# Shaping a nanobody against a ciliate dynein light chain

The target is a dynein light chain from the ciliate group Oligohymenophorea. The binding site spans the helix running through its alanine-containing, acid-rich face, the end of a second helix, and a neighbouring strand.

Target sequence: MENKDDRNKISVKGLDMTTDMEADAYEIALKALDRFSIEKDMAQYIKNEFDRLHEKYWHCIVGKQFGSSVTHDSKHYIYFYIGEMSFLLYRFG

Starting nanobody: QVQLVESGGGLAKPGGSLRLSCVATGTDIWMRLKGWYRQAPGKDRELVAEILRPEYINYADSVKGRFTISRDDAKNAVYLQMSDLKSEDTAVYYCNIFEFTRGGGEVERETYWGQGTRVTVSS

Every structure and binding outcome here is computed, and none is measured. Numbering runs sequentially along each chain, without an antibody scheme. Substitutions are always in the nanobody, within or beside its binding loops, CDR1 to CDR3. Each candidate is compared with the parent, the best design so far, which stays in place unless a candidate beats it.

## The helical face and the adjoining strand

Do isoleucine in place of Leu33 (CDR1) and arginine in place of Phe100 (CDR3) weaken binding?

Result: Yes, the predicted loss is large. Leu33 rests on target Glu27, while Phe100 nestles among target Ile10, Ala23, Tyr26 and Glu27. The candidate finds no reliable docking position. A charge probably suits that largely nonpolar patch poorly, though neither substitution is tested alone.

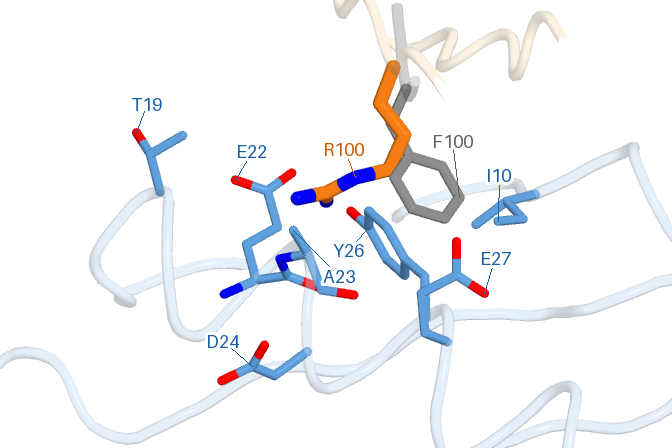
Arginine in place of Phe100, overlaid on the parent's pose near target Ile10, Ala23, Tyr26 and Glu27, with the old side chain gray, the new one orange and target residues blue. These views use one predicted model apiece and draw its polar contacts as dashes; some don't hold up in repeat predictions, and the text doesn't count them.

Will CDR2 bind worse with aspartate in place of Glu50, alanine in place of Leu52 and serine in place of Tyr56?

Result: Yes, worse by prediction. In the parent, Glu50 forms a salt bridge with target Lys31, Leu52 grazes Asp24, and Tyr56 lies against Ile28 and Leu53 while hydrogen bonding to Tyr45. All three replacements are shorter and may fall short of the target, but the pose is too uncertain to tell.

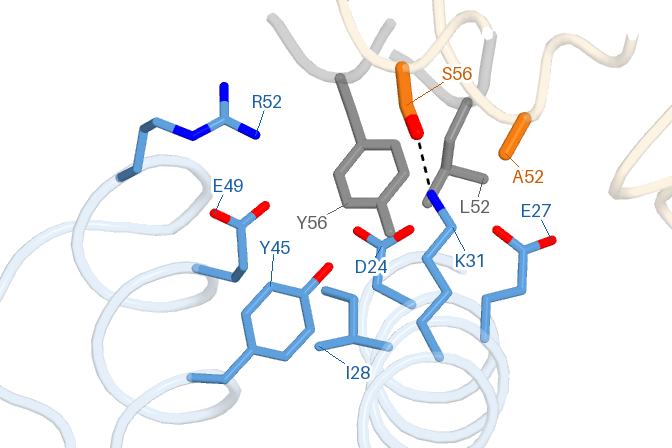
Serine at 56 and alanine at 52, near target Asp24, Ile28 and Tyr45.

Are glutamate in place of Asn58 (CDR2) and tryptophan in place of Val107 (CDR3) worth making?

Result: Probably not; predicted binding falls steeply, and no dependable pose emerges. Asn58 has no regular partner. Val107 pairs its backbone with target Ile10 and packs against Ile10 and Tyr26, where tryptophan may be too bulky.

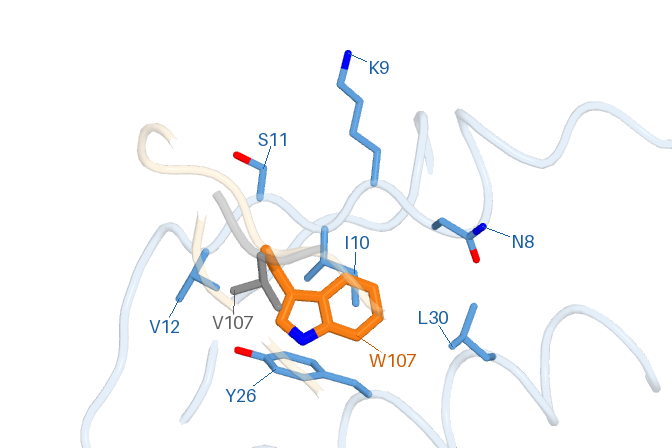
Tryptophan in place of Val107, overlaid on the parent's pose beside target Ile10 and Tyr26.

## Around the rim of the site

Where does a CDR1 with arginine in place of Met31 and tyrosine in place of Leu33 stand?

Result: Level with the parent in predicted binding. Arg31 turns a faint contact with target Asp20 into a salt bridge, and Tyr33 leans on Glu27 as leucine does. Elsewhere, binder Phe98 packs against Glu27 and binder Arg109 engages Asn8. Extra contacts evidently need not add up to a gain.

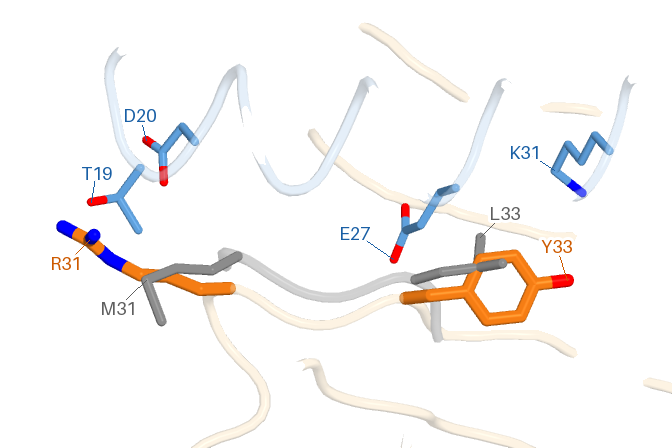
Arginine at 31 and tyrosine at 33, near target Asp20 and Glu27.

Do leucine in place of Tyr56 (CDR2) and serine in place of Phe100 (CDR3) help, hurt or make no difference?

Result: They hurt predicted binding badly, leaving the pose unresolved. Two aromatic rings go at once, one from target Ile28 and Leu53, the other from the patch around Tyr26. Small, polar serine seems especially unlikely to fill the space it inherits.

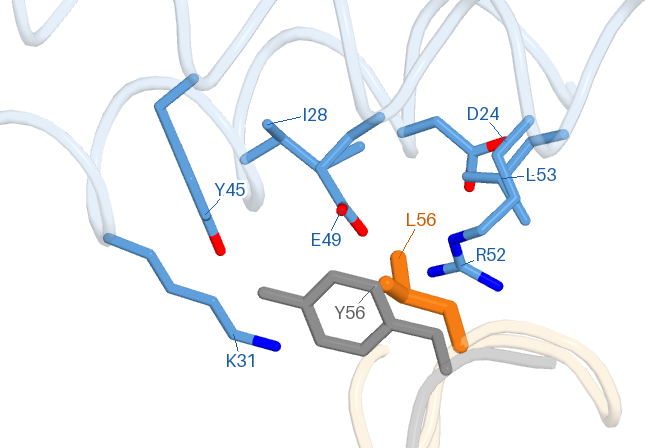
Leucine in place of Tyr56, near target Ile28, Tyr45 and Leu53.

Do leucine in place of Glu55 (CDR2) and tryptophan in place of Glu106 (CDR3) weaken binding?

Result: No, predicted binding looks unaffected. Position 55 keeps its hydrogen bond to target Arg52, which uses the backbone. Trp106 settles against target Lys9 and Ser11, which glutamate only skims, but binder Gly105 loses its backbone bond to Val12, perhaps cancelling the benefit.

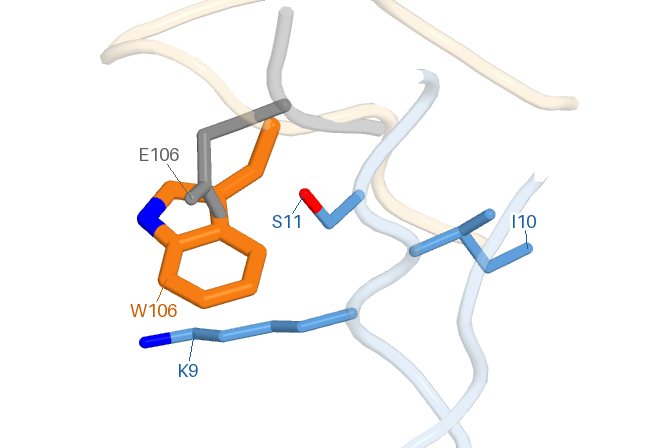
Tryptophan in place of Glu106, beside target Lys9, Ile10 and Ser11.

## CDR1 and the flanks of CDR3

Will the nanobody bind worse with phenylalanine in place of Trp30 (CDR1) and valine in place of Phe98 (CDR3)?

Result: No, it is predicted to bind better, and becomes the parent. Neither residue at 30 touches the target consistently, and both at 98 only brush target Glu27. Binder Arg109 even loses its packing on target Leu30. The contacts do not explain this gain.

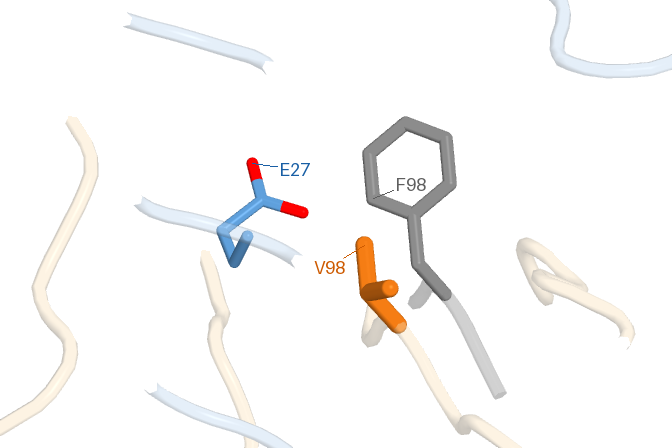
Valine in place of Phe98, near target Glu27.

Is it worth putting glycine in place of Ile29 and proline in place of Leu33 (CDR1), with threonine in place of Glu108 (CDR3)?

Result: Probably, yes. A gain is predicted, and all three carry forward. Position 29 stays off the target, Pro33 gives up the contact with target Glu27, and Thr108 newly grazes Asn8 and Lys9. Binder Phe30 now packs against target Thr19, Glu22 and Ala23, although binder Met31, Tyr56 and Phe100 each shed some packing. Glycine and proline alter backbone freedom, so they may reshape CDR1 to bring that ring in.

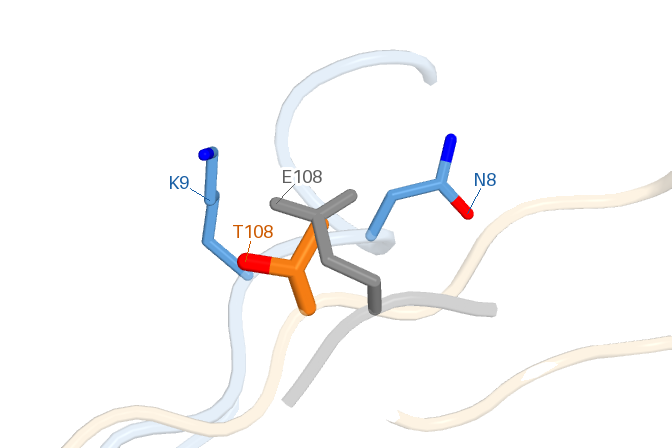
Threonine in place of Glu108, beside target Asn8 and Lys9.

Where does a CDR3 with serine in place of Gly105 and tryptophan in place of Val107 stand?

Result: Far behind the parent in the prediction. Both keep their backbone bonds, to target Val12 and Ile10 respectively. Trp107 adds hydrogen bonds to Glu22 and Tyr26 but loses valine's packing on Val12, and binder Phe30 parts from Glu22. Both candidates carrying Trp107 fare poorly, which suggests crowding.

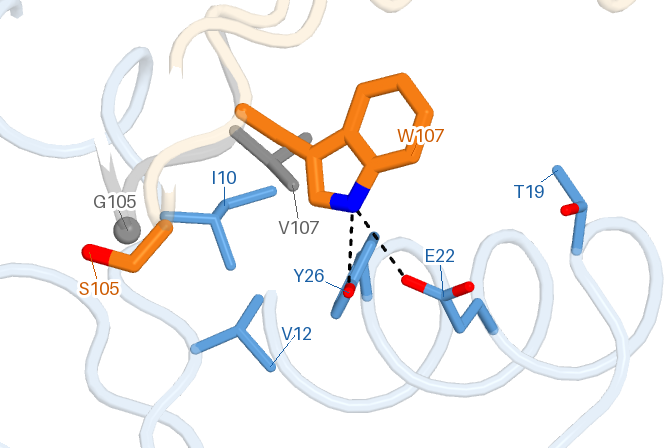
Serine at 105 and tryptophan at 107, near target Ile10, Val12, Glu22 and Tyr26.

Do aspartate in place of Arg32 (CDR1) and arginine in place of Glu110 (CDR3) help, hurt or make no difference?

Result: They help predicted binding, and this becomes the parent. Arg32 forms salt bridges with target Asp20 and Asp24 and bonds to the Asp20 backbone. Asp32 instead packs on Ala23, close to the like charges of Asp24 and Glu27. Position 110 has no steady partner either way. Binder Phe100 regains target Ile10 and binder Asp73 no longer sits near Asp20, so better seating may outweigh the lost bridges.

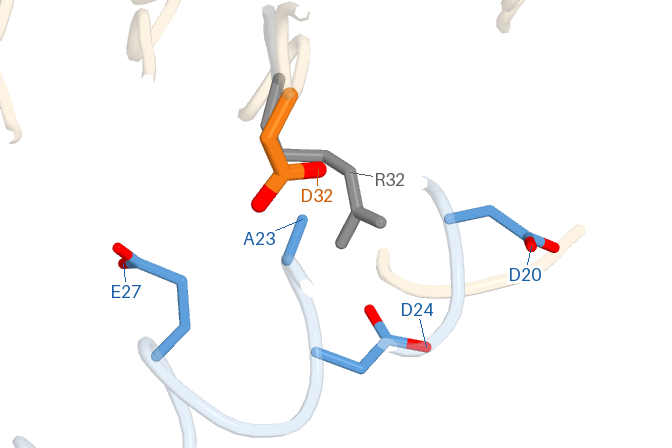
Aspartate in place of Arg32, near target Asp20, Ala23, Asp24 and Glu27.

## The acidic helix and the second helix

Do alanine in place of Arg53 (CDR2) and isoleucine in place of Glu106 (CDR3) weaken binding?

Result: Yes, by prediction they do. Ala53 still touches target Leu53 but cannot keep arginine's salt bridge to Asp24. Ile106 adds target Ser11 to the existing Lys9 contact, while binder Phe100 slips off Ile10. The missing bridge is a plausible cause.

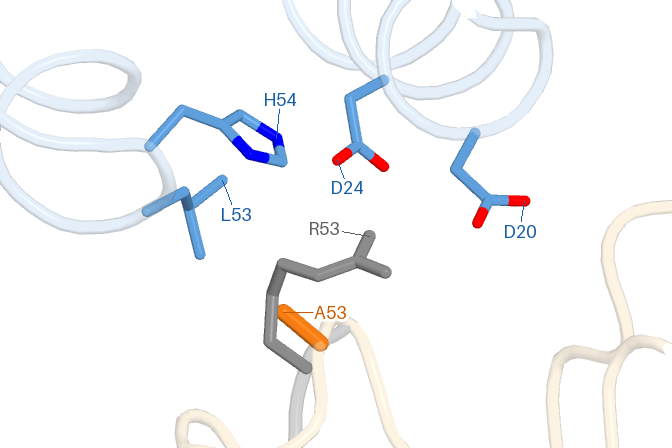
Alanine in place of Arg53, near target Asp24 and Leu53.

Will CDR3 bind worse with methionine in place of Phe100 and aspartate in place of Arg109?

Result: Yes, far worse in the model, with no trustworthy pose. Arg109 hydrogen bonds to target Asn8, packs on Asn8 and Leu30, and bridges to Glu27, which aspartate would be expected to repel. Methionine, meanwhile, lacks the flat ring that lies against target Tyr26.

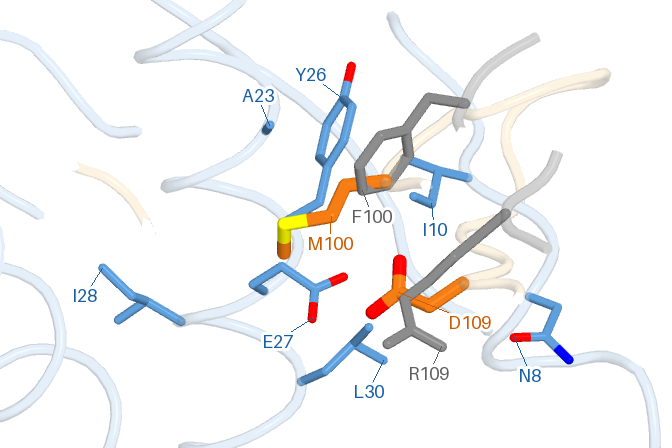
Methionine at 100 and aspartate at 109, overlaid on the parent's pose near target Asn8, Tyr26 and Glu27.

Are asparagine in place of Leu52 and methionine in place of Tyr56, both in CDR2, worth making?

Result: Not for binding; no change is expected. Asn52 abandons leucine's packing on target Ile28 and Leu53 and just grazes Lys31. Met56 keeps tyrosine's contact with target Arg52 and adds Leu53, possibly compensating.

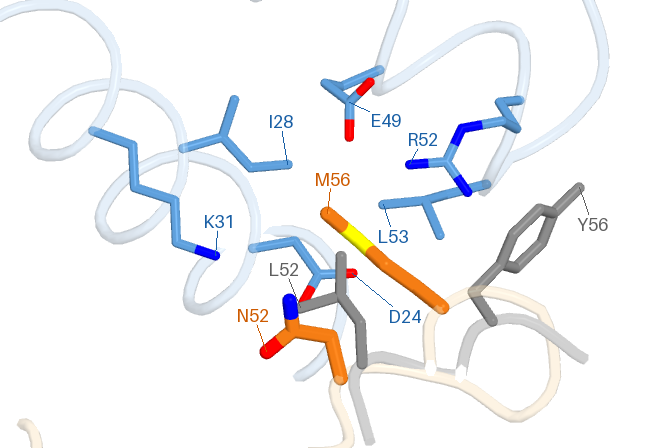
Asparagine at 52 and methionine at 56, near target Ile28, Lys31, Arg52 and Leu53.

## Where CDR1 and CDR3 meet the helix and strand

Where does a candidate with glutamate in place of Asp32 (CDR1), asparagine in place of Tyr56 (CDR2) and asparagine in place of Arg109 (CDR3) stand?

Result: Far behind the parent in predicted binding. Glu32 shifts its packing from target Ala23 to Glu27, and Asn56 trades packing on Arg52 for a hydrogen bond to Glu49. Asn109 bonds to the backbone of target Arg7 and Asn8 but reaches neither Glu27 nor Leu30. Losing that positive charge beside an acidic helix probably contributes.

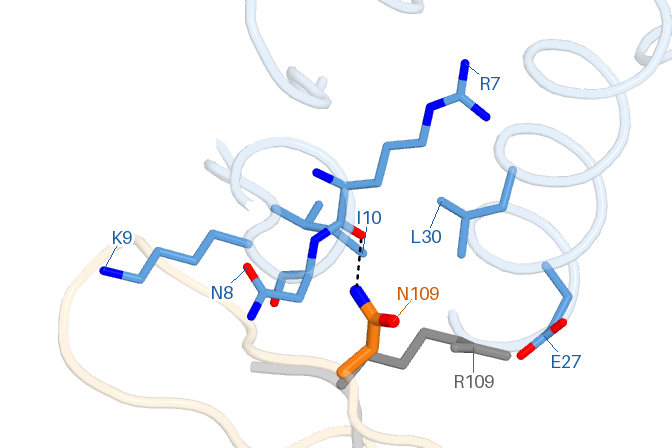
Asparagine in place of Arg109, near target Arg7, Asn8, Glu27 and Leu30.

Do isoleucine in place of Phe30 (CDR1) and lysine in place of Glu106 (CDR3) help, hurt or make no difference?

Result: They hurt, with a large predicted drop. Ile30 keeps target Thr19 and Glu22 but misses Ala23. Lys106 leaves target Lys9, perhaps repelled, and only skims Ile10. Binder Thr108 and Arg109 also lose their hydrogen bonds to Lys9 and Asn8, suggesting a loosened strand pairing.

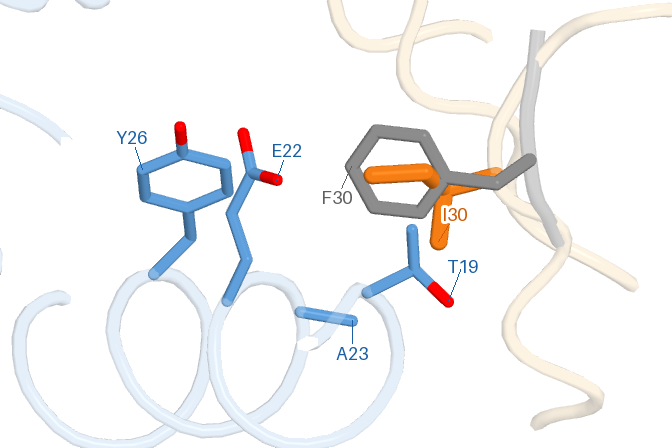
Isoleucine in place of Phe30, near target Thr19, Glu22 and Ala23.

Do leucine in place of Phe100 and asparagine in place of Gly105, both in CDR3, weaken binding?

Result: Yes, predicted binding falls. Asn105 preserves the backbone bond to target Val12. Leu100 holds Ala23 and Tyr26 but loses Ile10 and Glu27, so greasiness alone seems insufficient without the ring's reach.

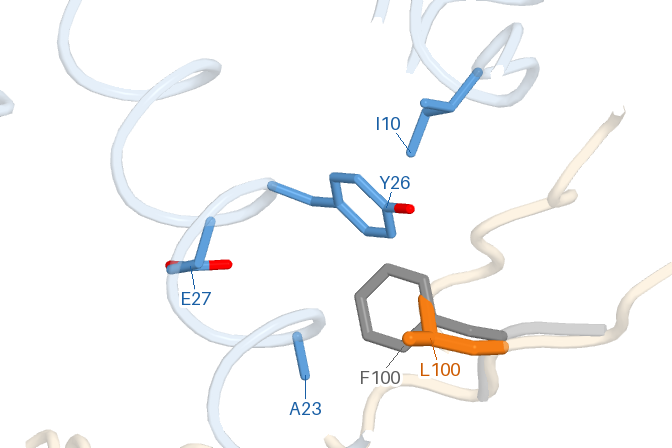
Leucine in place of Phe100, among target Ile10, Ala23, Tyr26 and Glu27.

Will the nanobody bind worse with leucine in place of Phe30 (CDR1) and serine in place of Arg109 (CDR3)?

Result: Yes, much worse by prediction. Leu30 retains only target Thr19, and Ser109 only the backbone bond to Asn8. Target Glu27 loses its salt bridges to both binder Arg109 and Lys34. Smaller side chains apparently leave this helix poorly covered.

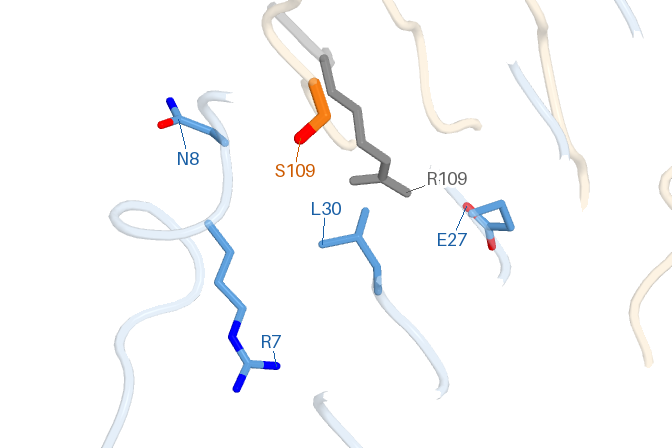
Serine in place of Arg109, near target Asn8, Glu27 and Leu30.

## The whole interface

The best design carries Gly29, Phe30, Asp32, Pro33, Val98, Thr108 and Arg110. It is predicted to bind far better than the start, with a confidently modelled interface.

Final nanobody: QVQLVESGGGLAKPGGSLRLSCVATGTDGFMDPKGWYRQAPGKDRELVAEILRPEYINYADSVKGRFTISRDDAKNAVYLQMSDLKSEDTAVYYCNIVEFTRGGGEVTRRTYWGQGTRVTVSS

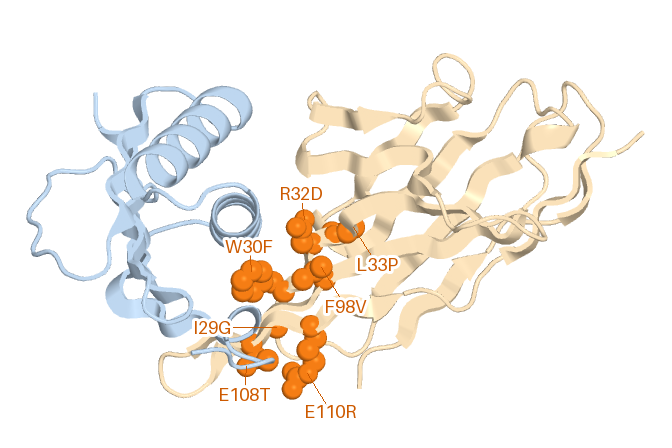
The final complex, with the target pale blue, the binder pale orange and side chains that differ from the start as orange spheres.

The predictions favor a CDR3 that pairs with the target's strand, through backbone bonds from binder Gly105, Val107 and Arg109 to target Val12, Ile10 and Asn8. They favor compact valine at 107 and aromatic rings at 100 and 30, with Phe100 against target Ile10, Ala23, Tyr26 and Glu27, and Phe30 over Thr19, Glu22 and Ala23.

Positive side chains line the acidic helix: binder Arg109 and Lys34 meet target Glu27, Arg53 meets Asp24, and Arg102 meets Glu22. Asp32 cautions against applying that rule everywhere. Binder positions 52 and 56 supply nonpolar contact around target Ile28, Arg52 and Leu53, with some freedom of choice.

Because substitutions come in groups, individual blame remains an inference. Still, the predictions argue against replacing Phe100 or Phe30 with non-aromatic residues, removing the charge at 109 or 53, or putting tryptophan at 107.